Single and paired replacements in a minibinder against a Myb/SANT-like domain protein

The target is a Myb/SANT-like domain-containing protein from Lamiales.

Target sequence: MAGVLPGYGHRGQGGDFQLLKMMVEEIERGDYTPGSTFRKESELYVYEKFRSVFGRVHSDRLLKSRLQILSRKYKTFSEMMNKPGISWDMKKNVVYGNEKLLREKYKYRCRYGHYYGEKHFDLMCQVFESGVKFN

Starting binder sequence: MTAKEAAEKFVEWAKERAKSDGLTLKIYLDSFLESGKDDFMQDIDLSDEQKDEFDRLVEEVKASL

The predicted pose of the binder on its target:
Amino acid sequence: MAGVLPGYGHRGQGGDFQLLKMMVEEIERGDYTPGSTFRKESELYVYEKFRSVFGRVHSDRLLKSRLQILSRKYKTFSEMMNKPGISWDMKKNVVYGNEKLLREKYKYRCRYGHYYGEKHFDLMCQVFESGVKFN
Amino acid sequence: MTAKEAAEKFVEWAKERAKSDGLTLKIYLDSFLESGKDDFMQDIDLSDEQKDEFDRLVEEVKASL
């Protein structure tokens, strides 16, 4: 009956989404200027917020590793959308265009970017294009 | 490989990754499904239709936990 999926934001509200959202909030709260380095106390604060939502078993090391993976996903998708002959659908965060070129360069990640995209790309931009340096 | 075979391999891969991270499979999938799929599928070439079925099968496993 309530056939409306709970997930209009549900699939996008997992750990990756929340971690990025908390990073955006902390960058805004921390009064960062472009070029400054993300402070350790901000990093730890984000991790504690994450654990308050997802459970205490999520270690600092695991969460830092996850952010590094998200940074790489951002860089890969940004690269795809800047290739000649490639276009970006800003609403769906997918790329389209020269599928053969993308498939040769990125293999499976091309299909993921083309077919499913980076649904958290807007948040990724807010974090990774903020001008704040992450170590 | 079929979408079913890929989904089964992903679940086994995710179990090992969760164990390494000190998480149950359920917690790992609740927290990091998208990133885990990306990490797993870097070298696997599935058609677009197979990807859709793979995603459905993985969601079914997650829902069953």

All structures and outcomes below are computed predictions, not laboratory measurements.

1. The first candidate has valine in place of the binder's Leu23 and arginine in place of Glu34. Leu23, in a loop, rests on target Val57, His58 and Leu62. Glu34, in helix 2, lies near target Asp16, forms a salt bridge with Lys119 and hydrogen-bonds to His120. The predicted consequence for complex formation is a large loss. The candidate has no reliable pose. A shorter hydrophobic side chain and a positive charge facing a lysine could each be responsible, and the starting design remains the incumbent.

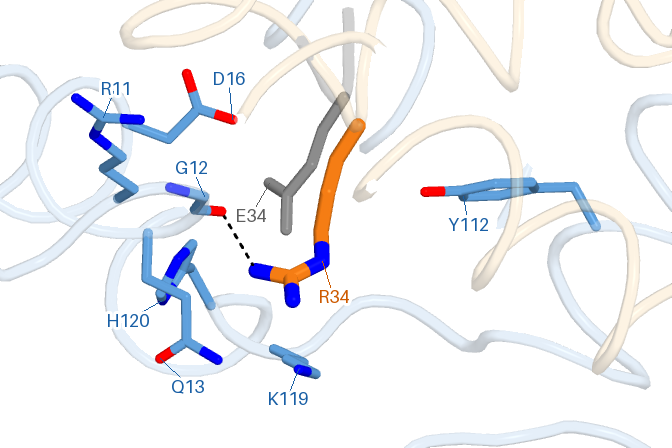
Arginine in place of Glu34, with the old side chain gray, the new one orange and target residues, including Asp16, Lys119 and His120, blue. Dashes in these pictures mark polar contacts in a single prediction; a bond that most other predictions lack is treated as absent in the text.

2. Alanine stands in place of Asp45, a binder loop residue that forms a salt bridge with target Arg111. Binding is predicted to hold. Ala45 has no lasting contact, the pose shifts, and binder Met41 settles on target Tyr116. The salt bridge appears dispensable here, perhaps because the shift compensates. The incumbent is retained.

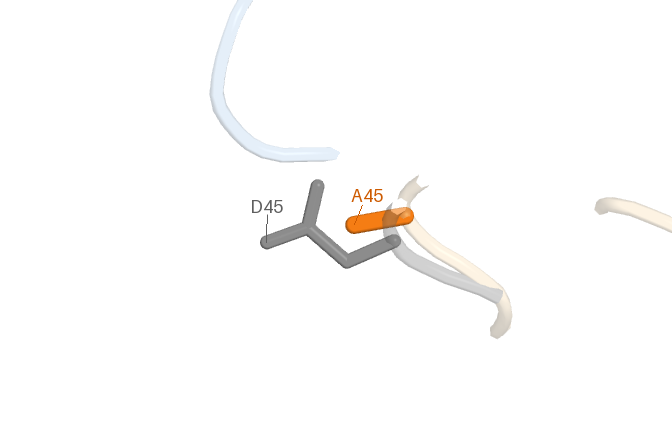
Alanine in place of Asp45, with the old binder superposed on the new pose and no target residue near enough to draw.

3. Arginine takes the place of Lys37, a helix 2 residue of the binder with no persistent target contact. On this replacement, predicted binding is essentially unaffected. In a shifted pose, binder Arg37 and Met41 lie against target Tyr116, while binder Asp38 pairs with target Lys73 and hydrogen-bonds to Tyr112. These additions bring no net advantage, and lysine is kept.

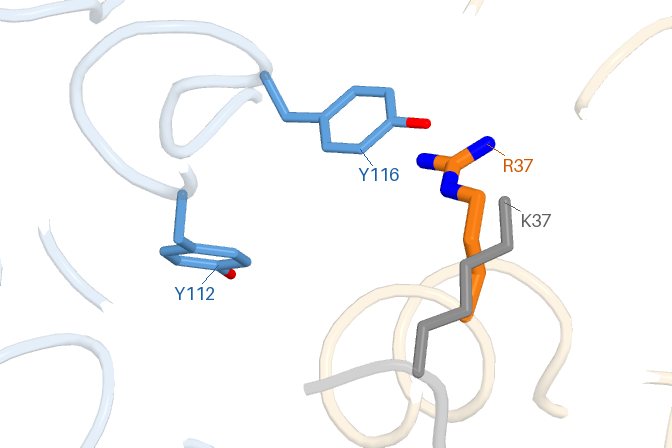
Arginine in place of Lys37, with target Tyr112 and Tyr116.

4. This candidate has isoleucine in place of Asp39, which projects from the binder's helix 2 to form a salt bridge with target Arg66. The computed verdict is destabilizing for binding. No dependable pose emerges. Isoleucine cannot balance the arginine's charge, which probably removes an anchor for the helix. Aspartate is kept.

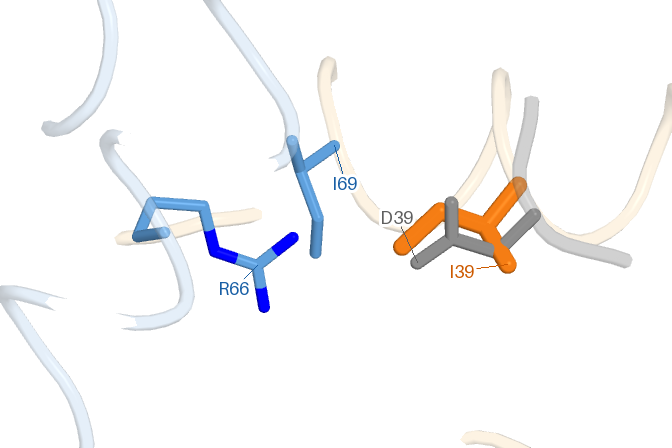
Isoleucine in place of Asp39, with target Arg66 and Ile69.

5. Phenylalanine stands in place of Asp21, in the binder's helix 1, where the aspartate lies against target Leu62. Relative to the incumbent, the candidate is predicted to bind far better. Phe21 covers target Arg61, Leu62 and Ser65. Binder Ser20 gains a backbone hydrogen bond to target Arg61 and binder Asp38 a salt bridge with target Lys119, while binder Leu23 leaves target His58. A broad nonpolar ring probably suits the leucine and the aliphatic stem of the arginine better than a carboxylate, which is costly to strip of water. This candidate becomes the incumbent.

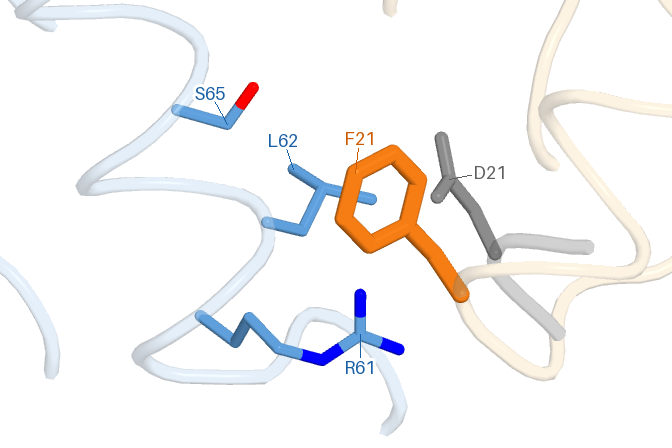
Phenylalanine in place of Asp21, with target Arg61, Leu62 and Ser65.

6. Leucine takes the place of the binder's Phe21, which spans target Arg61, Leu62 and Ser65. Predicted affinity decreases sharply. Leu21 reaches only Leu62, as the original aspartate does. Binder Leu23 and Glu34 gain packing on target His58 and Lys119 respectively, and binder Asp45 loses it on target Tyr108. Hydrophobicity alone seems insufficient, and the ring's breadth is the likely advantage. Phe21 stays.

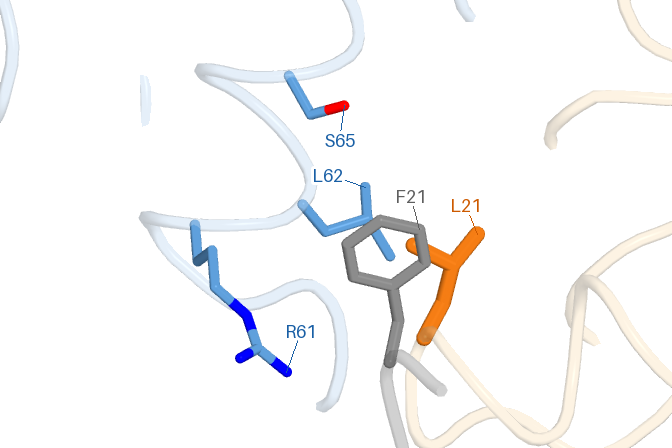
Leucine in place of Phe21, with target Arg61, Leu62 and Ser65.

7. The candidate has glutamate in place of Gln42, a residue of the binder's helix 2 that rests on target Arg109. The predicted consequence for complex formation is a gain. Glu42 forms salt bridges with target Arg72 and Lys73 and lies against Tyr112. Glutamate has much the same shape as glutamine, so the benefit probably comes from bringing negative charge to this basic patch. The candidate becomes the incumbent.

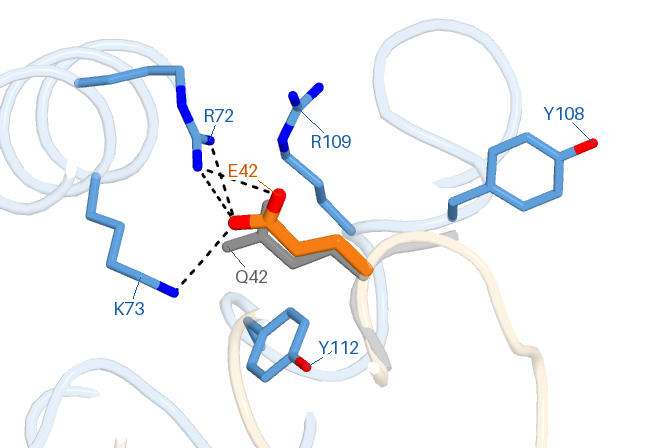
Glutamate in place of Gln42, with target Arg72, Lys73, Tyr108, Arg109 and Tyr112.

8. Leucine stands in place of the binder's Glu42, the partner of target Arg72, Lys73 and Tyr112. Binding is predicted to worsen greatly. Leu42 keeps the tyrosine contact but forms no salt bridge. Since both uncharged residues tried here fare worse than glutamate, charge appears to be what this position contributes. Glu42 is retained.

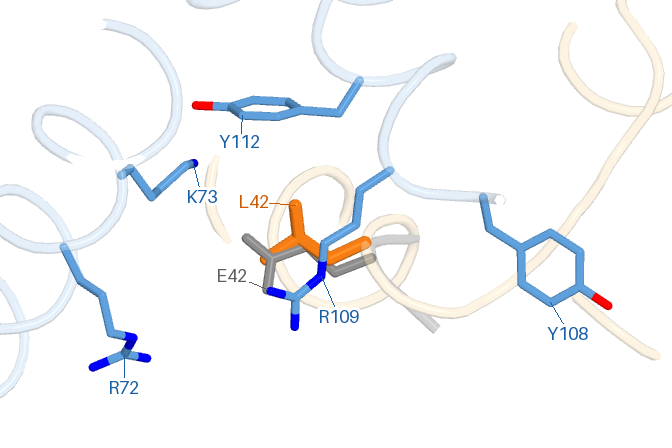
Leucine in place of Glu42, with target Arg72, Lys73, Tyr108, Arg109 and Tyr112.

9. Helix 2 of the binder receives threonine in place of Ser31 and leucine in place of Met41. Ser31 shares a backbone hydrogen bond with target Gly15 and both touches and hydrogen-bonds to His58; Met41 only grazes target Tyr112. For this pair, predicted binding is largely unaffected. Thr31 preserves the serine's interactions and, presumably through its extra methyl group, reaches target Phe50 and Phe54. Leu41 has no stable contact, and binder Phe32 leaves target His58. The effects may be small or may cancel, and the incumbent stands.

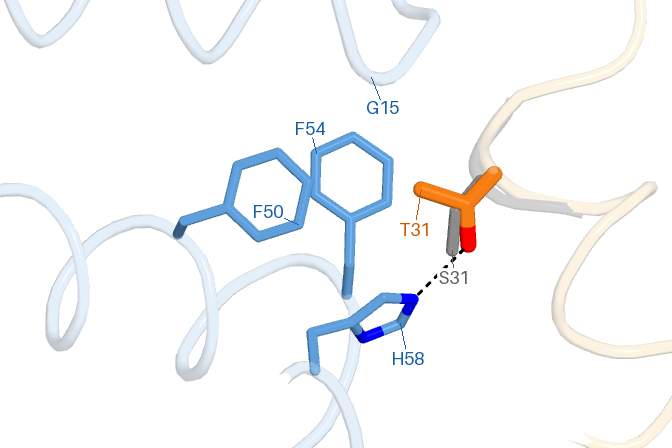
Threonine in place of Ser31, with target Gly15, Phe50, Phe54 and His58.

10. Leucine takes the place of the binder's Asp39, which in the incumbent pairs with both target Arg66 and Lys73. The computed verdict is strongly destabilizing for binding. As with isoleucine, no reliable pose is found. Two differently branched hydrophobic side chains thus fare poorly here, suggesting that the missing carboxylate is the cause. Asp39 stays.

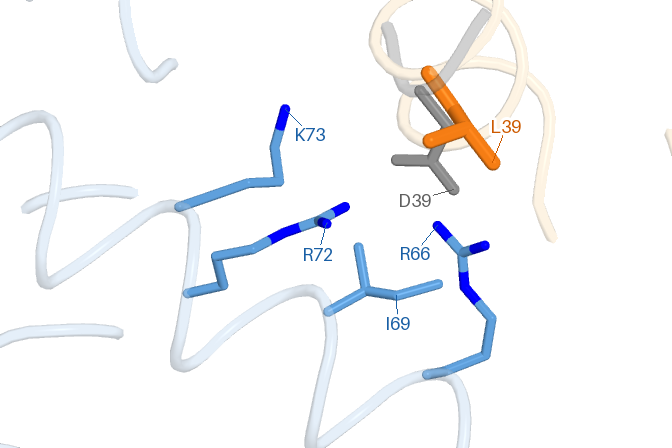
Leucine in place of Asp39, with target Arg66, Ile69, Arg72 and Lys73.

11. Helix 3 of the binder receives valine in place of Lys51, which lies against target Tyr116, and asparagine in place of Glu59, which has no lasting target contact. Relative to the incumbent, the candidate is predicted to bind far worse. Val51 still touches Tyr116, Asn59 remains unengaged, and binder Asp48 gains target Tyr115. The contacts do not explain the loss. Both new residues favor helices less than those they replace, which may matter. Neither is adopted.

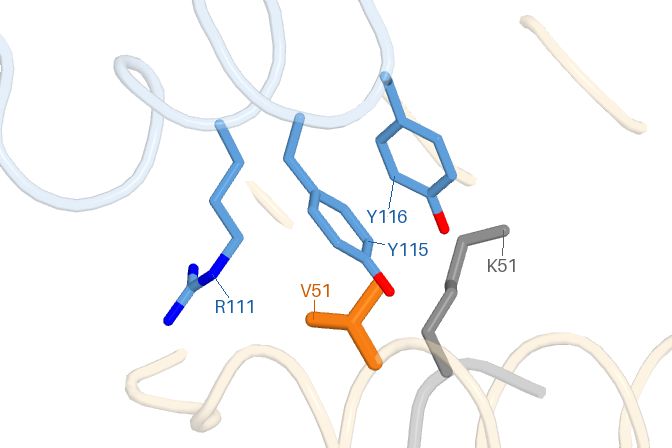
Valine in place of Lys51, with target Arg111, Tyr115 and Tyr116.

12. This candidate combines threonine in place of the binder's Ser31, which engages target Gly15 and His58, with valine in place of Lys51, which rests on target Tyr116. Predicted affinity decreases steeply. Thr31 again adds target Phe50 and Phe54, and binder Leu23 regains target His58. Val51, however, loses steady contact, and target Arg111 loses its salt bridge with binder Asp45 and its hydrogen bond to the backbone of binder Leu46. Val51 is common to this loss and the preceding one, making it the likelier cause, although it is never tested alone. The incumbent is retained.

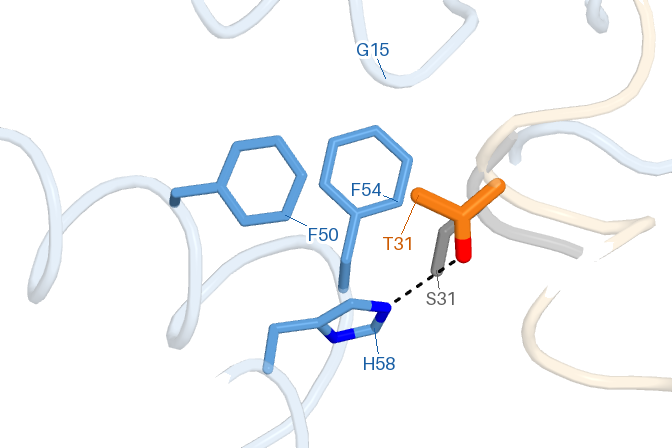
Threonine in place of Ser31, with target Gly15, Phe50, Phe54 and His58.

13. The binder has glycine in place of Ser35, a helix 2 residue that hydrogen-bonds to target Asp16, and leucine in place of Met41, which brushes target Tyr112. The predicted consequence for complex formation is a gain. Gly35 only skims target Asp16 and Arg66, Leu41 makes no persistent contact, and binder Phe32 leaves target His58. These contacts do not account for the improvement. Removing a side chain might let the helix seat more comfortably, but neither replacement is isolated. Both pass into the new incumbent.

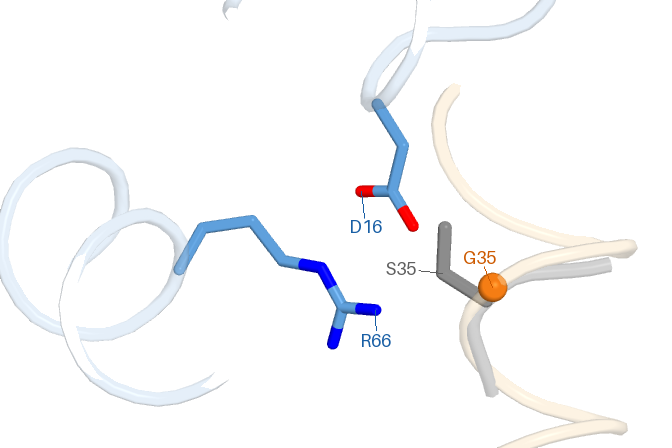
Glycine in place of Ser35, with target Asp16 and Arg66.

14. Alanine stands in place of Ile44, a binder loop residue in marginal contact with target Tyr108. Binding is predicted to hold. Ala44 touches the tyrosine just as lightly, and binder Leu23 loses its packing on target Leu62. The bulk of isoleucine seems to add little at this position. The incumbent is unchanged.

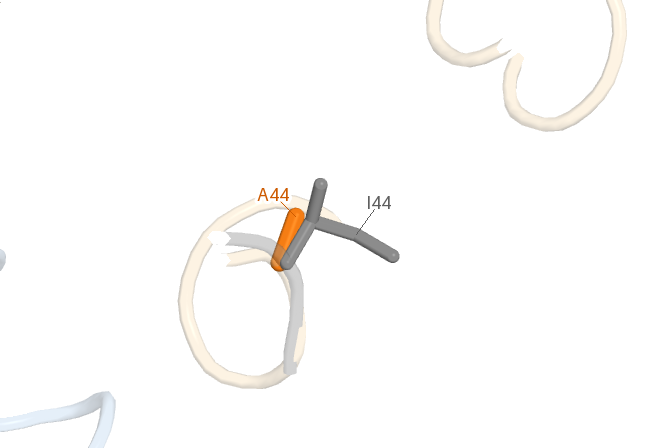
Alanine in place of Ile44, with no target residue close enough to be shown.

15. Threonine takes the place of both Ile27 and Ser31 in the binder's helix 2. Ile27 rests on target Val57, and Ser31 engages target Gly15 and His58. With these replacements, predicted binding is about the same. Thr27 only grazes Val57 and His58, while Thr31 again adds target Phe50 and Phe54. Binder Arg17 moves away from the like charge of target Arg66, but binder Glu42 loses its salt bridge with target Lys73. The changes may offset one another, and neither replacement is kept.

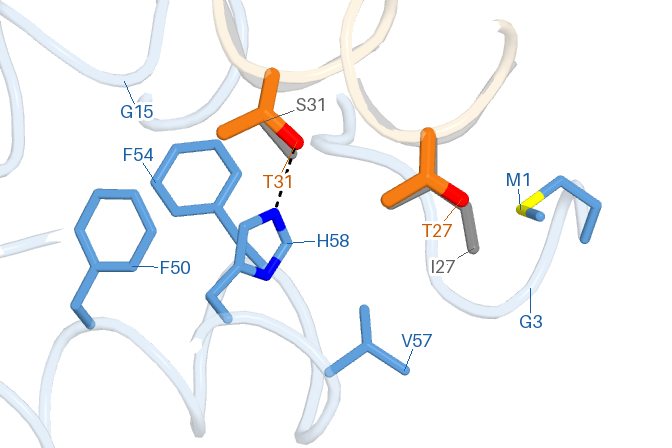
Threonine in place of Ile27 and Ser31, with target residues including Gly15, Phe50, Phe54, Val57 and His58.

16. Threonine in place of the binder's Ile27, the neighbor of target Val57, is now the sole replacement. The computed verdict is neutral for binding. Thr27 touches target Val57 and His58 only lightly, so the isoleucine's packing appears to contribute little. Comparison with the preceding candidate also suggests that Thr31 brings no net benefit. The incumbent stands.

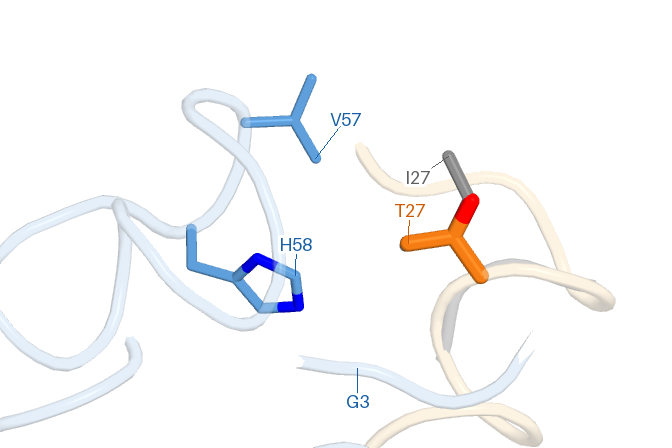
Threonine in place of Ile27, with target Gly3, Val57 and His58.

17. The binder receives threonine in place of Ser47, in a loop, and glutamate in place of Asp55, in helix 3. Neither original residue has a lasting target contact. Relative to the incumbent, the candidate is predicted to bind about equally well. Thr47 stays unengaged and Glu55 just reaches target Arg111. Binder Glu42 trades target Arg109 for Tyr108, which binder Asp45 vacates. Such conservative, peripheral changes probably alter little, and neither is adopted.

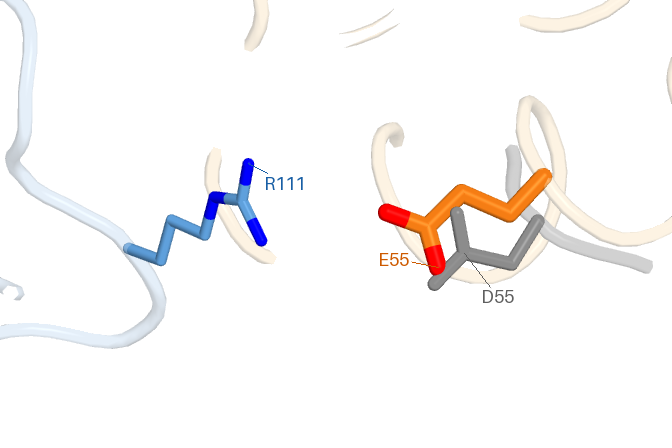
Glutamate in place of Asp55, with target Arg111.

18. Glutamate alone stands in place of the binder's Asp55, which does not steadily touch the target. Predicted affinity is maintained. The longer Glu55 forms a salt bridge with target Arg111, and binder Asp45 and Lys51 gain polar contacts with target Lys107. Binder Glu42 again displaces Asp45 on target Tyr108 and leaves Arg109, while binder Ser31 loses its packing on target His58. The new pairings may be too exposed to water to outweigh these losses. The incumbent is retained.

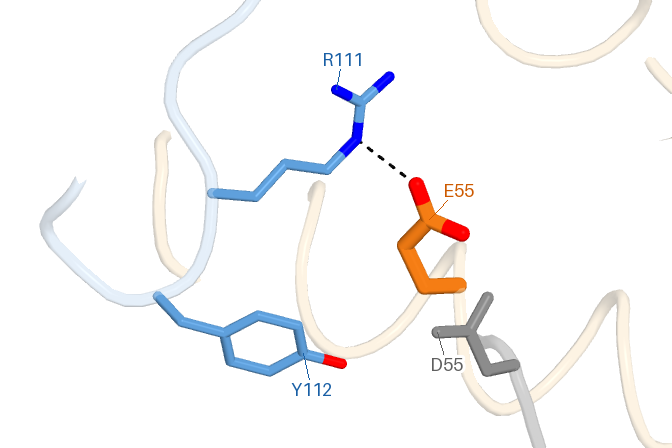
Glutamate in place of Asp55, with target Arg111 and Tyr112.

The best design overall is candidate 13, which carries Phe21, Gly35, Leu41 and Glu42. It is predicted to bind far better than the starting design, and its interface is modelled with confidence.

Final binder sequence: MTAKEAAEKFVEWAKERAKSFGLTLKIYLDSFLEGGKDDFLEDIDLSDEQKDEFDRLVEEVKASL

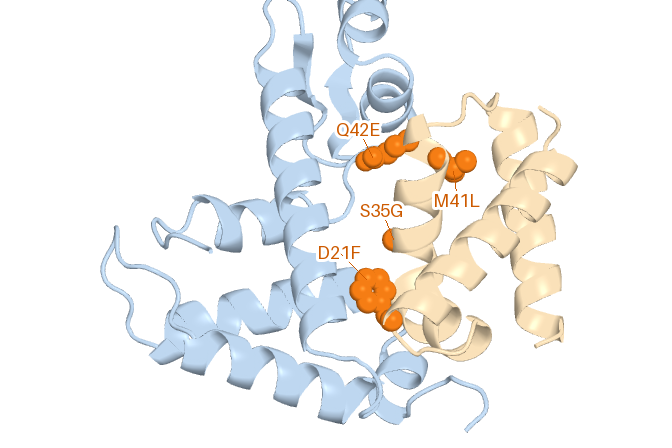
The final complex, with the target pale blue, the binder pale orange and the side chains that differ from the start as orange spheres.

Against this target, the predictions favor a broad aromatic side chain at binder position 21, covering target Arg61, Leu62 and Ser65, and carboxylates at positions 39 and 42, facing the basic patch of target Arg66, Arg72 and Lys73. Between these sites, binder Leu23 rests on target Val57 and Leu62, and binder Phe32 on target Gly15, Phe50, Leu62 and Arg66, though neither is varied alone. A small hydroxyl-bearing residue at position 31, serine or threonine, maintains the hydrogen bonds to target Gly15 and His58. Beyond helix 2, binder Asp45 and the Leu46 backbone hold target Arg111, although the aspartate is dispensable in the starting design. Gly35 and Leu41 are favored as a pair.

The predictions disfavor leucine or aspartate at position 21, aliphatic side chains at 39 and 42, the combination of Val23 with Arg34, and probably valine at 51. Positions 27, 37, 44, 47 and 55 tolerate the replacements tried, and added contacts at 37 or 55 do not by themselves improve predicted binding.